Side-chain requirements of a nanobody against a DUF3224 domain-containing protein

The surface this nanobody covers is made mostly of β-strands, bordered by loops rich in glycine and proline. It belongs to a DUF3224 domain-containing protein from Streptomycetaceae and mixes aromatic and aliphatic side chains with polar and charged ones.

Target sequence: MTQMRIQATFVVDVWDGTDDDQVDGGPVTGRVELTKTYTEGDVKGSATGHMVTTQGPGGAAYVAQERVTGIMGGRTGTFVLEHRATQVPGTDPVTWAGIVPGSGTGELAGVSGEGSLGHGTLDLQVEFATDGAA

Starting nanobody: QVQLVESGGGMVQPGGSLRLSCAASGFEFYMYVMSWVRRAPGKGPEWVSYIIEFFGAILYADSVKGRFTISRDNAKNTLYLQMNSLKPEDTALYYCARDNWRSGRNAYWGQGTQVTVSS

The two are predicted to dock like this:
Amino acid sequence: MTQMRIQATFVVDVWDGTDDDQVDGGPVTGRVELTKTYTEGDVKGSATGHMVTTQGPGGAAYVAQERVTGIMGGRTGTFVLEHRATQVPGTDPVTWAGIVPGSGTGELAGVSGEGSLGHGTLDLQVEFATDGAA
Amino acid sequence: QVQLVESGGGMVQPGGSLRLSCAASGFEFYMYVMSWVRRAPGKGPEWVSYIIEFFGAILYADSVKGRFTISRDNAKNTLYLQMNSLKPEDTALYYCARDNWRSGRNAYWGQGTQVTVSS
């Protein structure tokens, strides 16, 4: 097993949102379909993701999963990244990101990790199933 | 009450710089898509830049990439647009806009600030 801190930046290429239901006095819920390109650092590649959202004056949250295709830590393959954030007004958001167990393919088979995502950056502590030399 | 107040426009020569500000009140800035939109004489609105802060992403129109920079100050609830290397075609009324995460559908707009680039 090889542990590595993964740091990367990304840009969003597509942001396609849809509002859902609306309840008097309640927040707006919705969905976002998005694509990303991971541009600098330890991840290079693209992603397609799906997000569900709640947004209102009392707070906001989202949960998302995206499939990343490319190179992470020098290893080629795919993985699914789960991530979420919650914010109460007047505070910094609470964020989390994690690699969905069993989602790795190719040289990323068996990969695990967790960390955070925010402000155009991904920061994970990752464990690769094989040592880098093997 | 949602309010967006743009300022910082003016007249400047080609190659010059301006910094626009948008003072926001009545909502948590971070929670929304914030954008700059401009309207040139005789043209419809053109998006300039979005900031999708909750997702941590910034987008620019191709016509302004490398010259304009969107930013924010959370303590002041203020959005900025730094405009460098200005060209006559940048002449427009510049608006600050807010939308939910479905960009462009439920936008609130400020009153705009005029930028004029001429010699």

Residues are numbered sequentially along each chain, not by an antibody scheme. All structures and binding outcomes here are predicted, and none is measured. Each design is made from the best one so far, called the parent, and edits are always to the binder.

1. Glu53Gln and Ala57Met alter two CDR2 residues: Glu53 hydrogen-bonds to target His119, and Ala57 rests against target Val12. The design scores below the parent and is set aside. No reliable pose emerges, and the loss of charge cannot be separated from the added bulk as a cause.

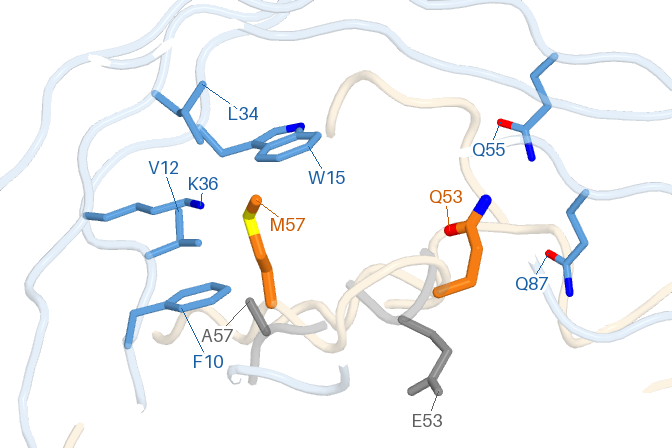
Glu53Gln and Ala57Met, with old side chains in gray, new ones in orange, and target residues including Val12, Trp15 and Gln87 in blue. Throughout, dashed lines are the polar contacts of just the one model drawn; the description keeps to bonds found in a majority of the models.

2. Phe55Thr replaces a CDR2 ring lodged in a largely hydrophobic target patch that includes Val12, Trp15, Leu34, Met51 and Tyr62. Predicted affinity falls. The binder cannot be placed with confidence, but threonine may be too small to fill the patch while still bringing a polar, branched group into it.

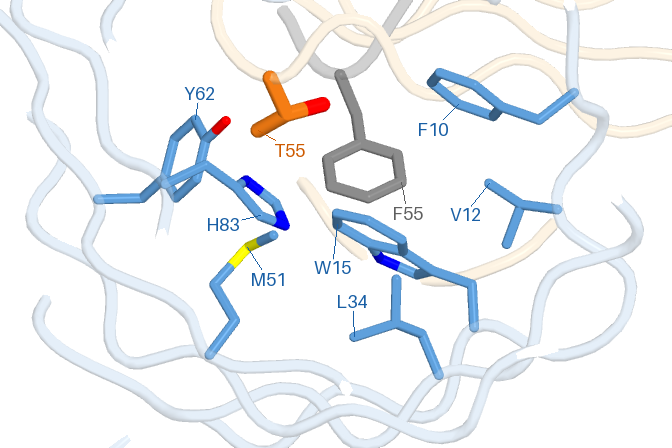
Phe55Thr among target Trp15, Leu34, Met51 and Tyr62.

3. Phe54Leu changes the neighboring ring, which lies against target Ala60, Ala61, Tyr62, Ala85 and Gln87. Predicted affinity rises, and this design becomes the parent. Leu54 touches target Tyr62, Ala85 and Pro93, while binder Trp101 trades packing against target Gln55 for Tyr62. A smaller, more flexible hydrophobic side chain probably fits this surface more easily.

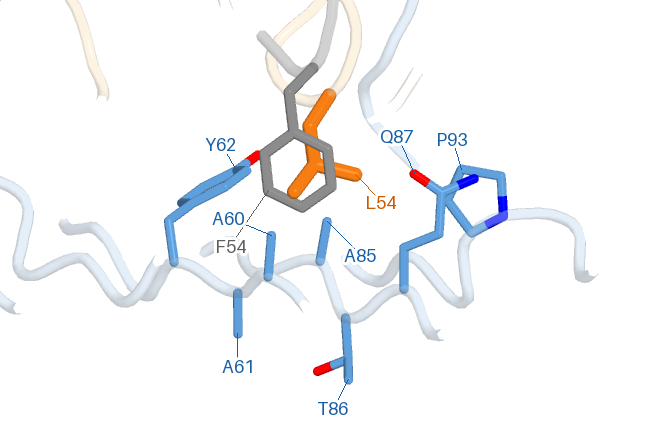
Phe54Leu with target Tyr62, Ala85, Gln87 and Pro93.

4. Met31Tyr is combined with Phe55Asp. In the parent, Met31 of CDR1 contacts target Gly59 and Pro89, and Phe55 fills the hydrophobic patch. Predicted binding is much weaker, so neither edit is kept. There is no dependable pose to inspect. Burying a carboxylate would plausibly be costly, although the larger residue at position 31 may also contribute.

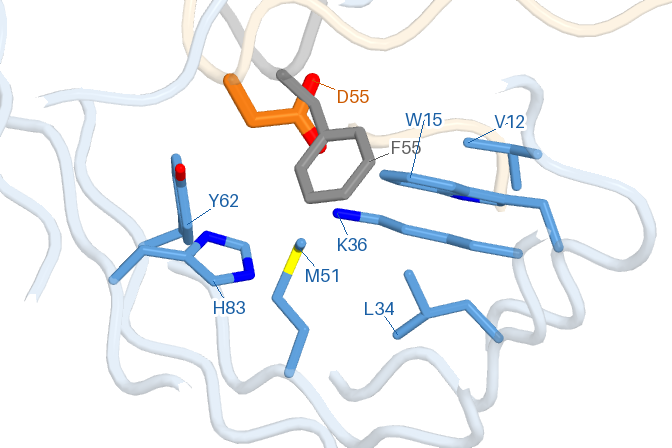
Phe55Asp amid target Trp15, Lys36, Met51 and Tyr62.

5. Phe55Gly removes the side chain from the same patch altogether. The design scores about level with the parent, which stays. Gly55 only grazes target Phe10, Met51, Tyr62 and Leu117, and the binder shifts: its Met31 reaches target Gly56 and Pro57, and its Ile51 meets target His119. These new contacts may offset the lost ring.

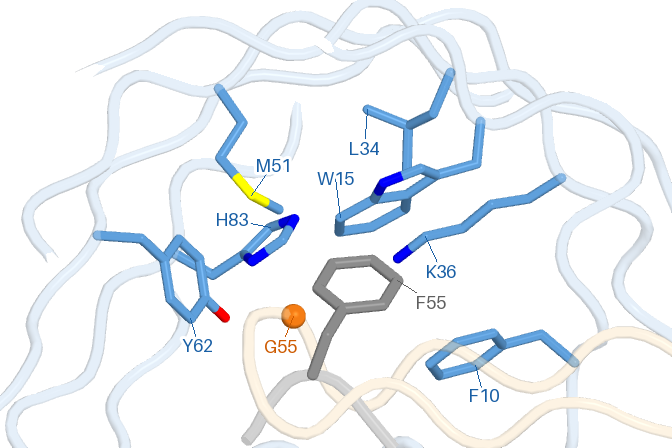
Phe55Gly with target Phe10, Trp15, Met51 and Tyr62.

6. Glu53Asp shortens an acidic side chain that, in this parent, only brushes target His119. The edit is predicted to impair binding and is dropped. The modelled pose is uncertain, and so slight an original contact does little to explain the result.

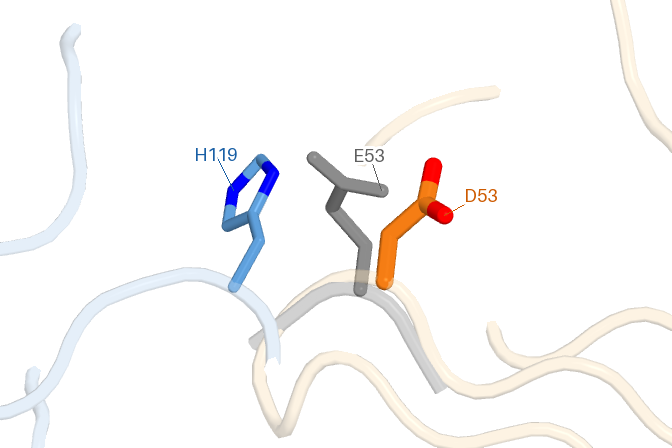
Glu53Asp beside target His119.

7. Glu53Asp and Phe55Gly are now made together, shortening the acid near target His119 and taking the ring out of the hydrophobic patch. The pair comes out ahead in the prediction and is carried forward with Leu54. In a shifted pose, Asp53 hydrogen-bonds to target Gln87 and His119, and binder Tyr30 bonds to the backbone of target Gly56 and Gly59. Neither edit helps alone, which suggests that removing the ring lets the binder settle where the shorter acid can reach both partners.

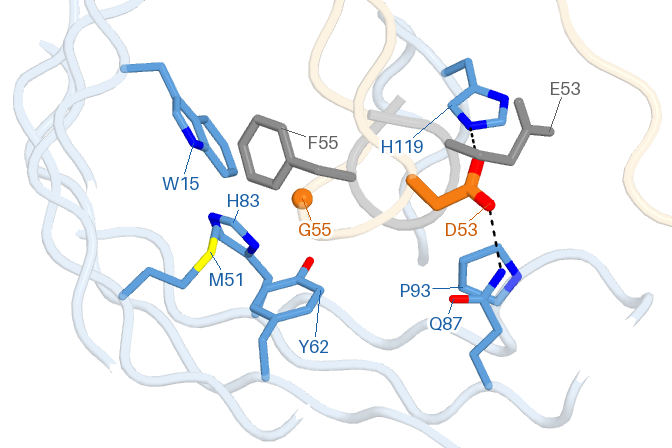
Glu53Asp and Phe55Gly with target Trp15, Tyr62, Gln87 and His119.

8. Leu54Ile moves the branch point of a side chain that now sits against target Thr53, Gln55, Ala60 and Tyr62. Predicted affinity falls sharply, and leucine stays. No trustworthy pose results, but branching next to the backbone may crowd a closely fitted loop, a problem neither leucine nor phenylalanine would pose.

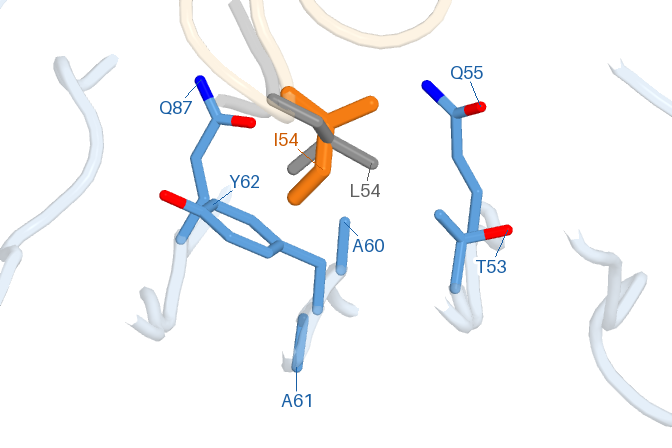
Leu54Ile with target Thr53, Gln55, Ala60 and Tyr62.

9. Arg102Thr replaces a CDR3 residue that forms a salt bridge with target Asp19 and hydrogen bonds with target Thr53 and Gln55. The design scores far below the parent. Thr102 touches target Gly17 and hydrogen-bonds to Asp19, but the salt bridge is gone, as are the bonds from binder Tyr30 to target Gly56 and Gly59. Arginine's charge and reach probably both matter.

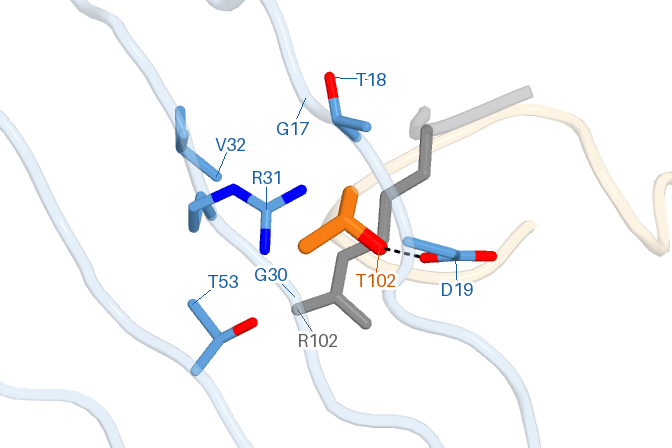
Arg102Thr near target Gly17, Asp19 and Thr53.

10. Gly55Ala adds a methyl group where the binder skims target Phe10, Lys36, Met51, Tyr62 and Leu117. The design comes out far behind in the prediction. Ala55 packs against target Trp15 and Tyr62, but the pose moves and binder Tyr30 loses its bonds to target Gly56 and Gly59. Even a small side chain seems to prevent the seating that glycine allows, without filling the patch as phenylalanine does.

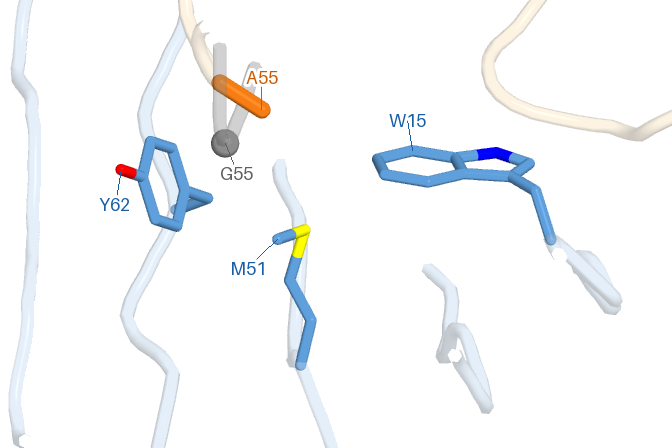
Gly55Ala with target Trp15, Met51 and Tyr62.

11. Gly56Ala alters a binder residue whose backbone hydrogen-bonds to that of target Gly120. Predicted binding is weaker, so glycine is retained. The backbone bond survives, but binder Asp53 now lies near the like-charged target Asp92, and binder Arg102 loses its bond to target Thr53. The methyl group may act indirectly by nudging the loop.

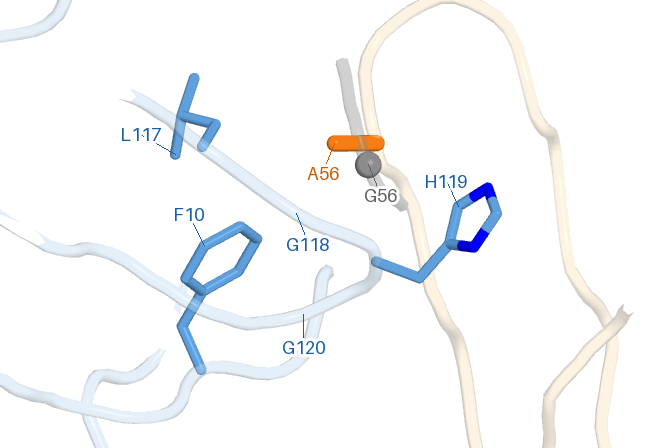
Gly56Ala beside target Phe10, His119 and Gly120.

12. Leu59Ile reshapes a CDR2 side chain in contact with target Val12. This design scores below the parent. Ile59 touches the same valine, so the contacts do not account for the difference.

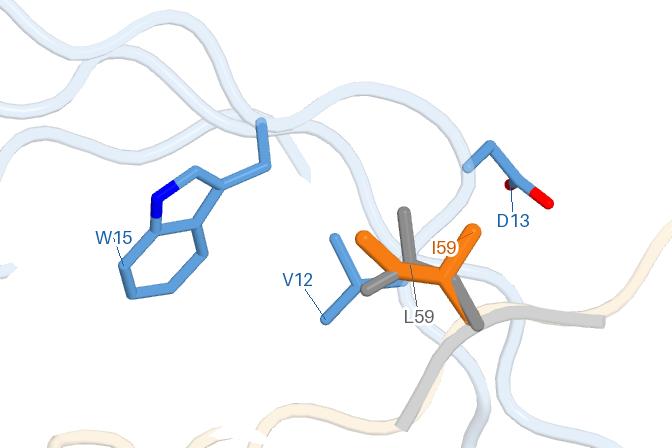
Leu59Ile with target Val12, Asp13 and Trp15.

13. Asp53His puts a ring in place of the carboxylate that hydrogen-bonds to target Gln87 and His119. The edit is predicted to impair binding severely. The binder has no convincing placement, and histidine is probably a poor substitute for a compact, charged acceptor between these partners.

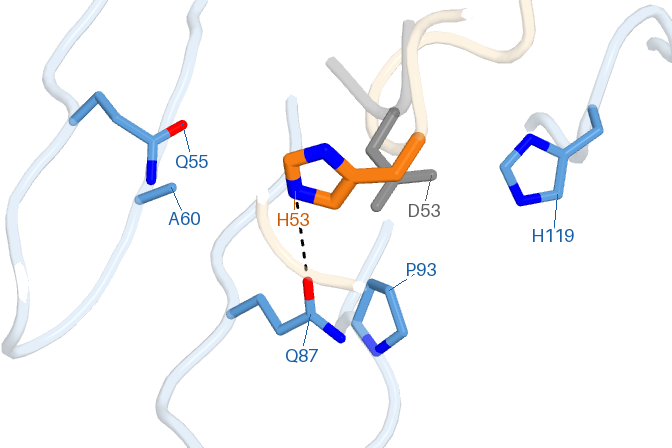
Asp53His among target Gln87, Pro93 and His119.

14. Tyr30Ser accompanies Ile58Tyr. Tyr30 bonds to the backbone of target Gly56 and Gly59 and lies against target Gln87 and Pro89, while Ile58 pairs its backbone with target Val12 and touches His119. Predicted affinity falls, and the parent stands. Ser30 bonds instead to target Gln87 and Gly90, Tyr58 bonds to target His119 without the Val12 pairing, and binder Asp53 loses target Gln87. Either edit could be responsible.

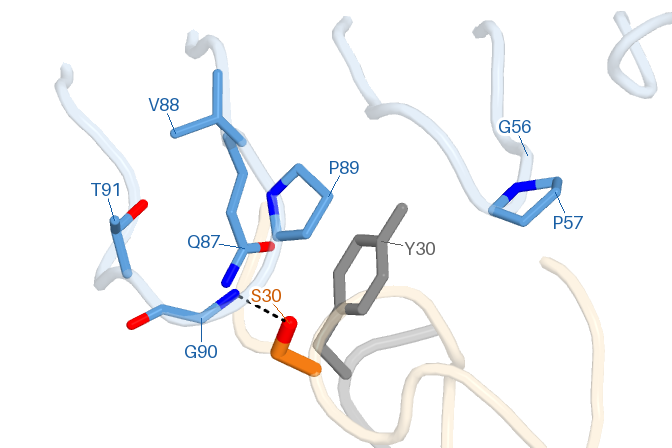
Tyr30Ser with target Gly56, Gln87, Pro89 and Gly90.

15. Gly104Leu adds a side chain at a CDR3 position with no consistent target contact. Predicted binding is stronger, making this design the parent. Leu104 packs against target Trp15, the backbone of binder Trp101 gains a hydrogen bond to that residue, and binder Asn74 bonds to target Asp92. Covering more of the tryptophan likely outweighs the CDR3 hydrogen bonds lost to target Thr53 and Gln55.

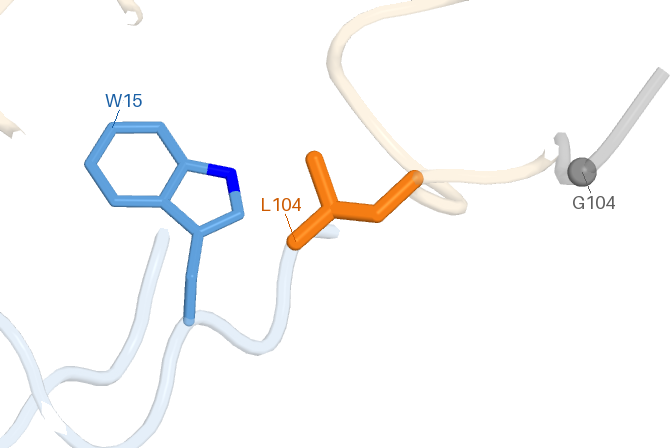
Gly104Leu beside target Trp15, with the old binder laid onto the new pose.

16. Tyr30Asp exchanges the ring that spans target Gly56, Gly59, Gln87 and Pro89 for a short acid. The design falls far behind in the prediction. Asp30 bonds to the backbone of target Gly90, the pose shifts, and binder Asp53 loses its bond to target Gln87. Tyrosine's length and packing appear to help hold the wider interface in register.

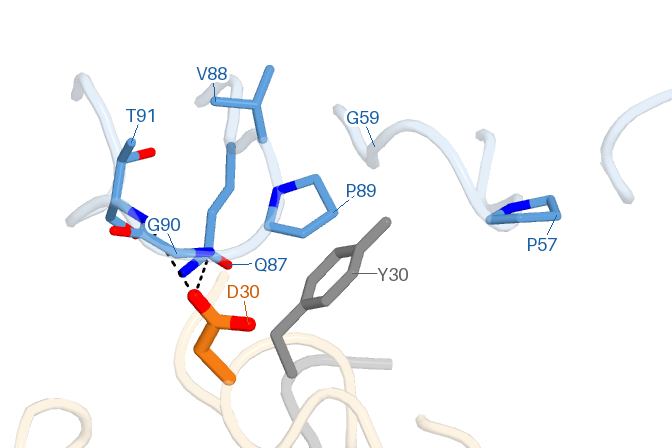
Tyr30Asp with target Gly59, Gln87, Pro89 and Gly90.

17. Glu28Asp shortens a CDR1 residue in glancing contact with target Pro89. Predicted affinity is essentially unchanged, and the parent is kept. Asp28 makes an equally faint contact with target Pro57, as might be expected of a peripheral position.

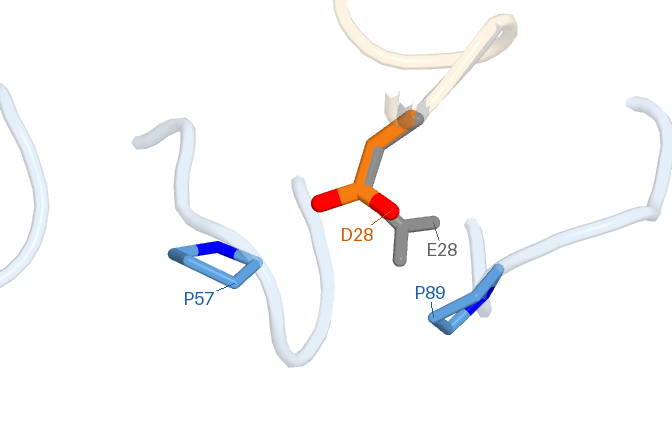
Glu28Asp near target Pro57 and Pro89.

18. Trp101Tyr reduces a CDR3 aromatic that contacts target Trp15, Gly30 and Val32. The design scores about the same as the parent and is not adopted. Tyr101 touches target Trp15, Val32, Thr53 and Gln55, while binder Leu104 parts from Trp15 and binder Asn74 loses its bond to target Asp92. The gains and losses seem to cancel.

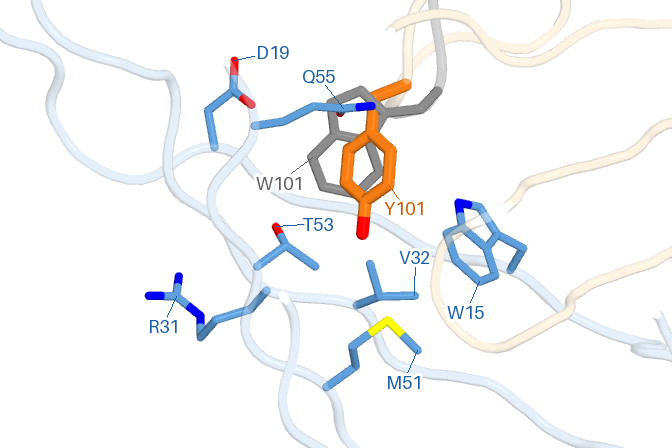
Trp101Tyr with target Trp15, Val32, Thr53 and Gln55.

The best overall is design 15, which carries Glu53Asp, Phe54Leu, Phe55Gly and Gly104Leu. It scores far above the starting nanobody, and its interface is predicted with moderate confidence.

Final nanobody: QVQLVESGGGMVQPGGSLRLSCAASGFEFYMYVMSWVRRAPGKGPEWVSYIIDLGGAILYADSVKGRFTISRDNAKNTLYLQMNSLKPEDTALYYCARDNWRSLRNAYWGQGTQVTVSS

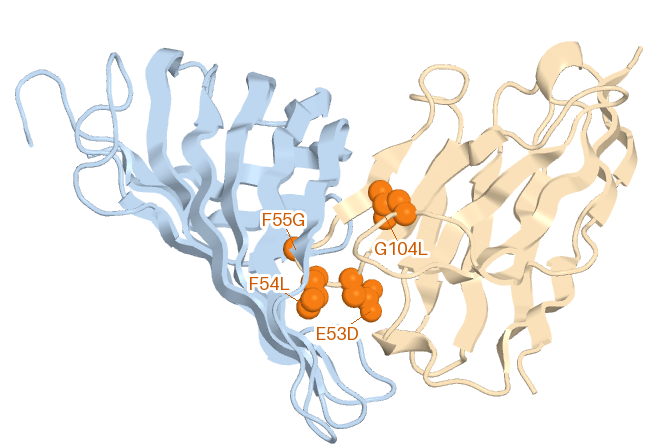
The final complex, with the target in pale blue, the binder in pale orange and the side chains changed from the start as orange spheres.

Against this target, the predictions favor a compact CDR2 with aspartate at 53 to engage target Gln87 and His119, leucine at 54 against target Tyr62, and glycines at 55 and 56. Asp53 and Gly55 are favored as a pair, a benefit that testing each alone does not reveal. Nearby, binder Ile58 and Leu59 lie along target Val12. In the other loops, the predictions prefer tyrosine at 30 to reach the target backbone, arginine at 102 to pair with target Asp19, and a hydrophobic leucine at 104 over target Trp15. Position 101 accepts tryptophan or tyrosine, and position 28 either acid.

The predictions disfavor isoleucine in place of leucine at 54 or 59, histidine at 53, short polar residues at 30 or 102, and even a methyl group on Gly55 or Gly56. An added local contact appears to be worth little when it pulls the binder away from the hydrogen bonds that set its pose.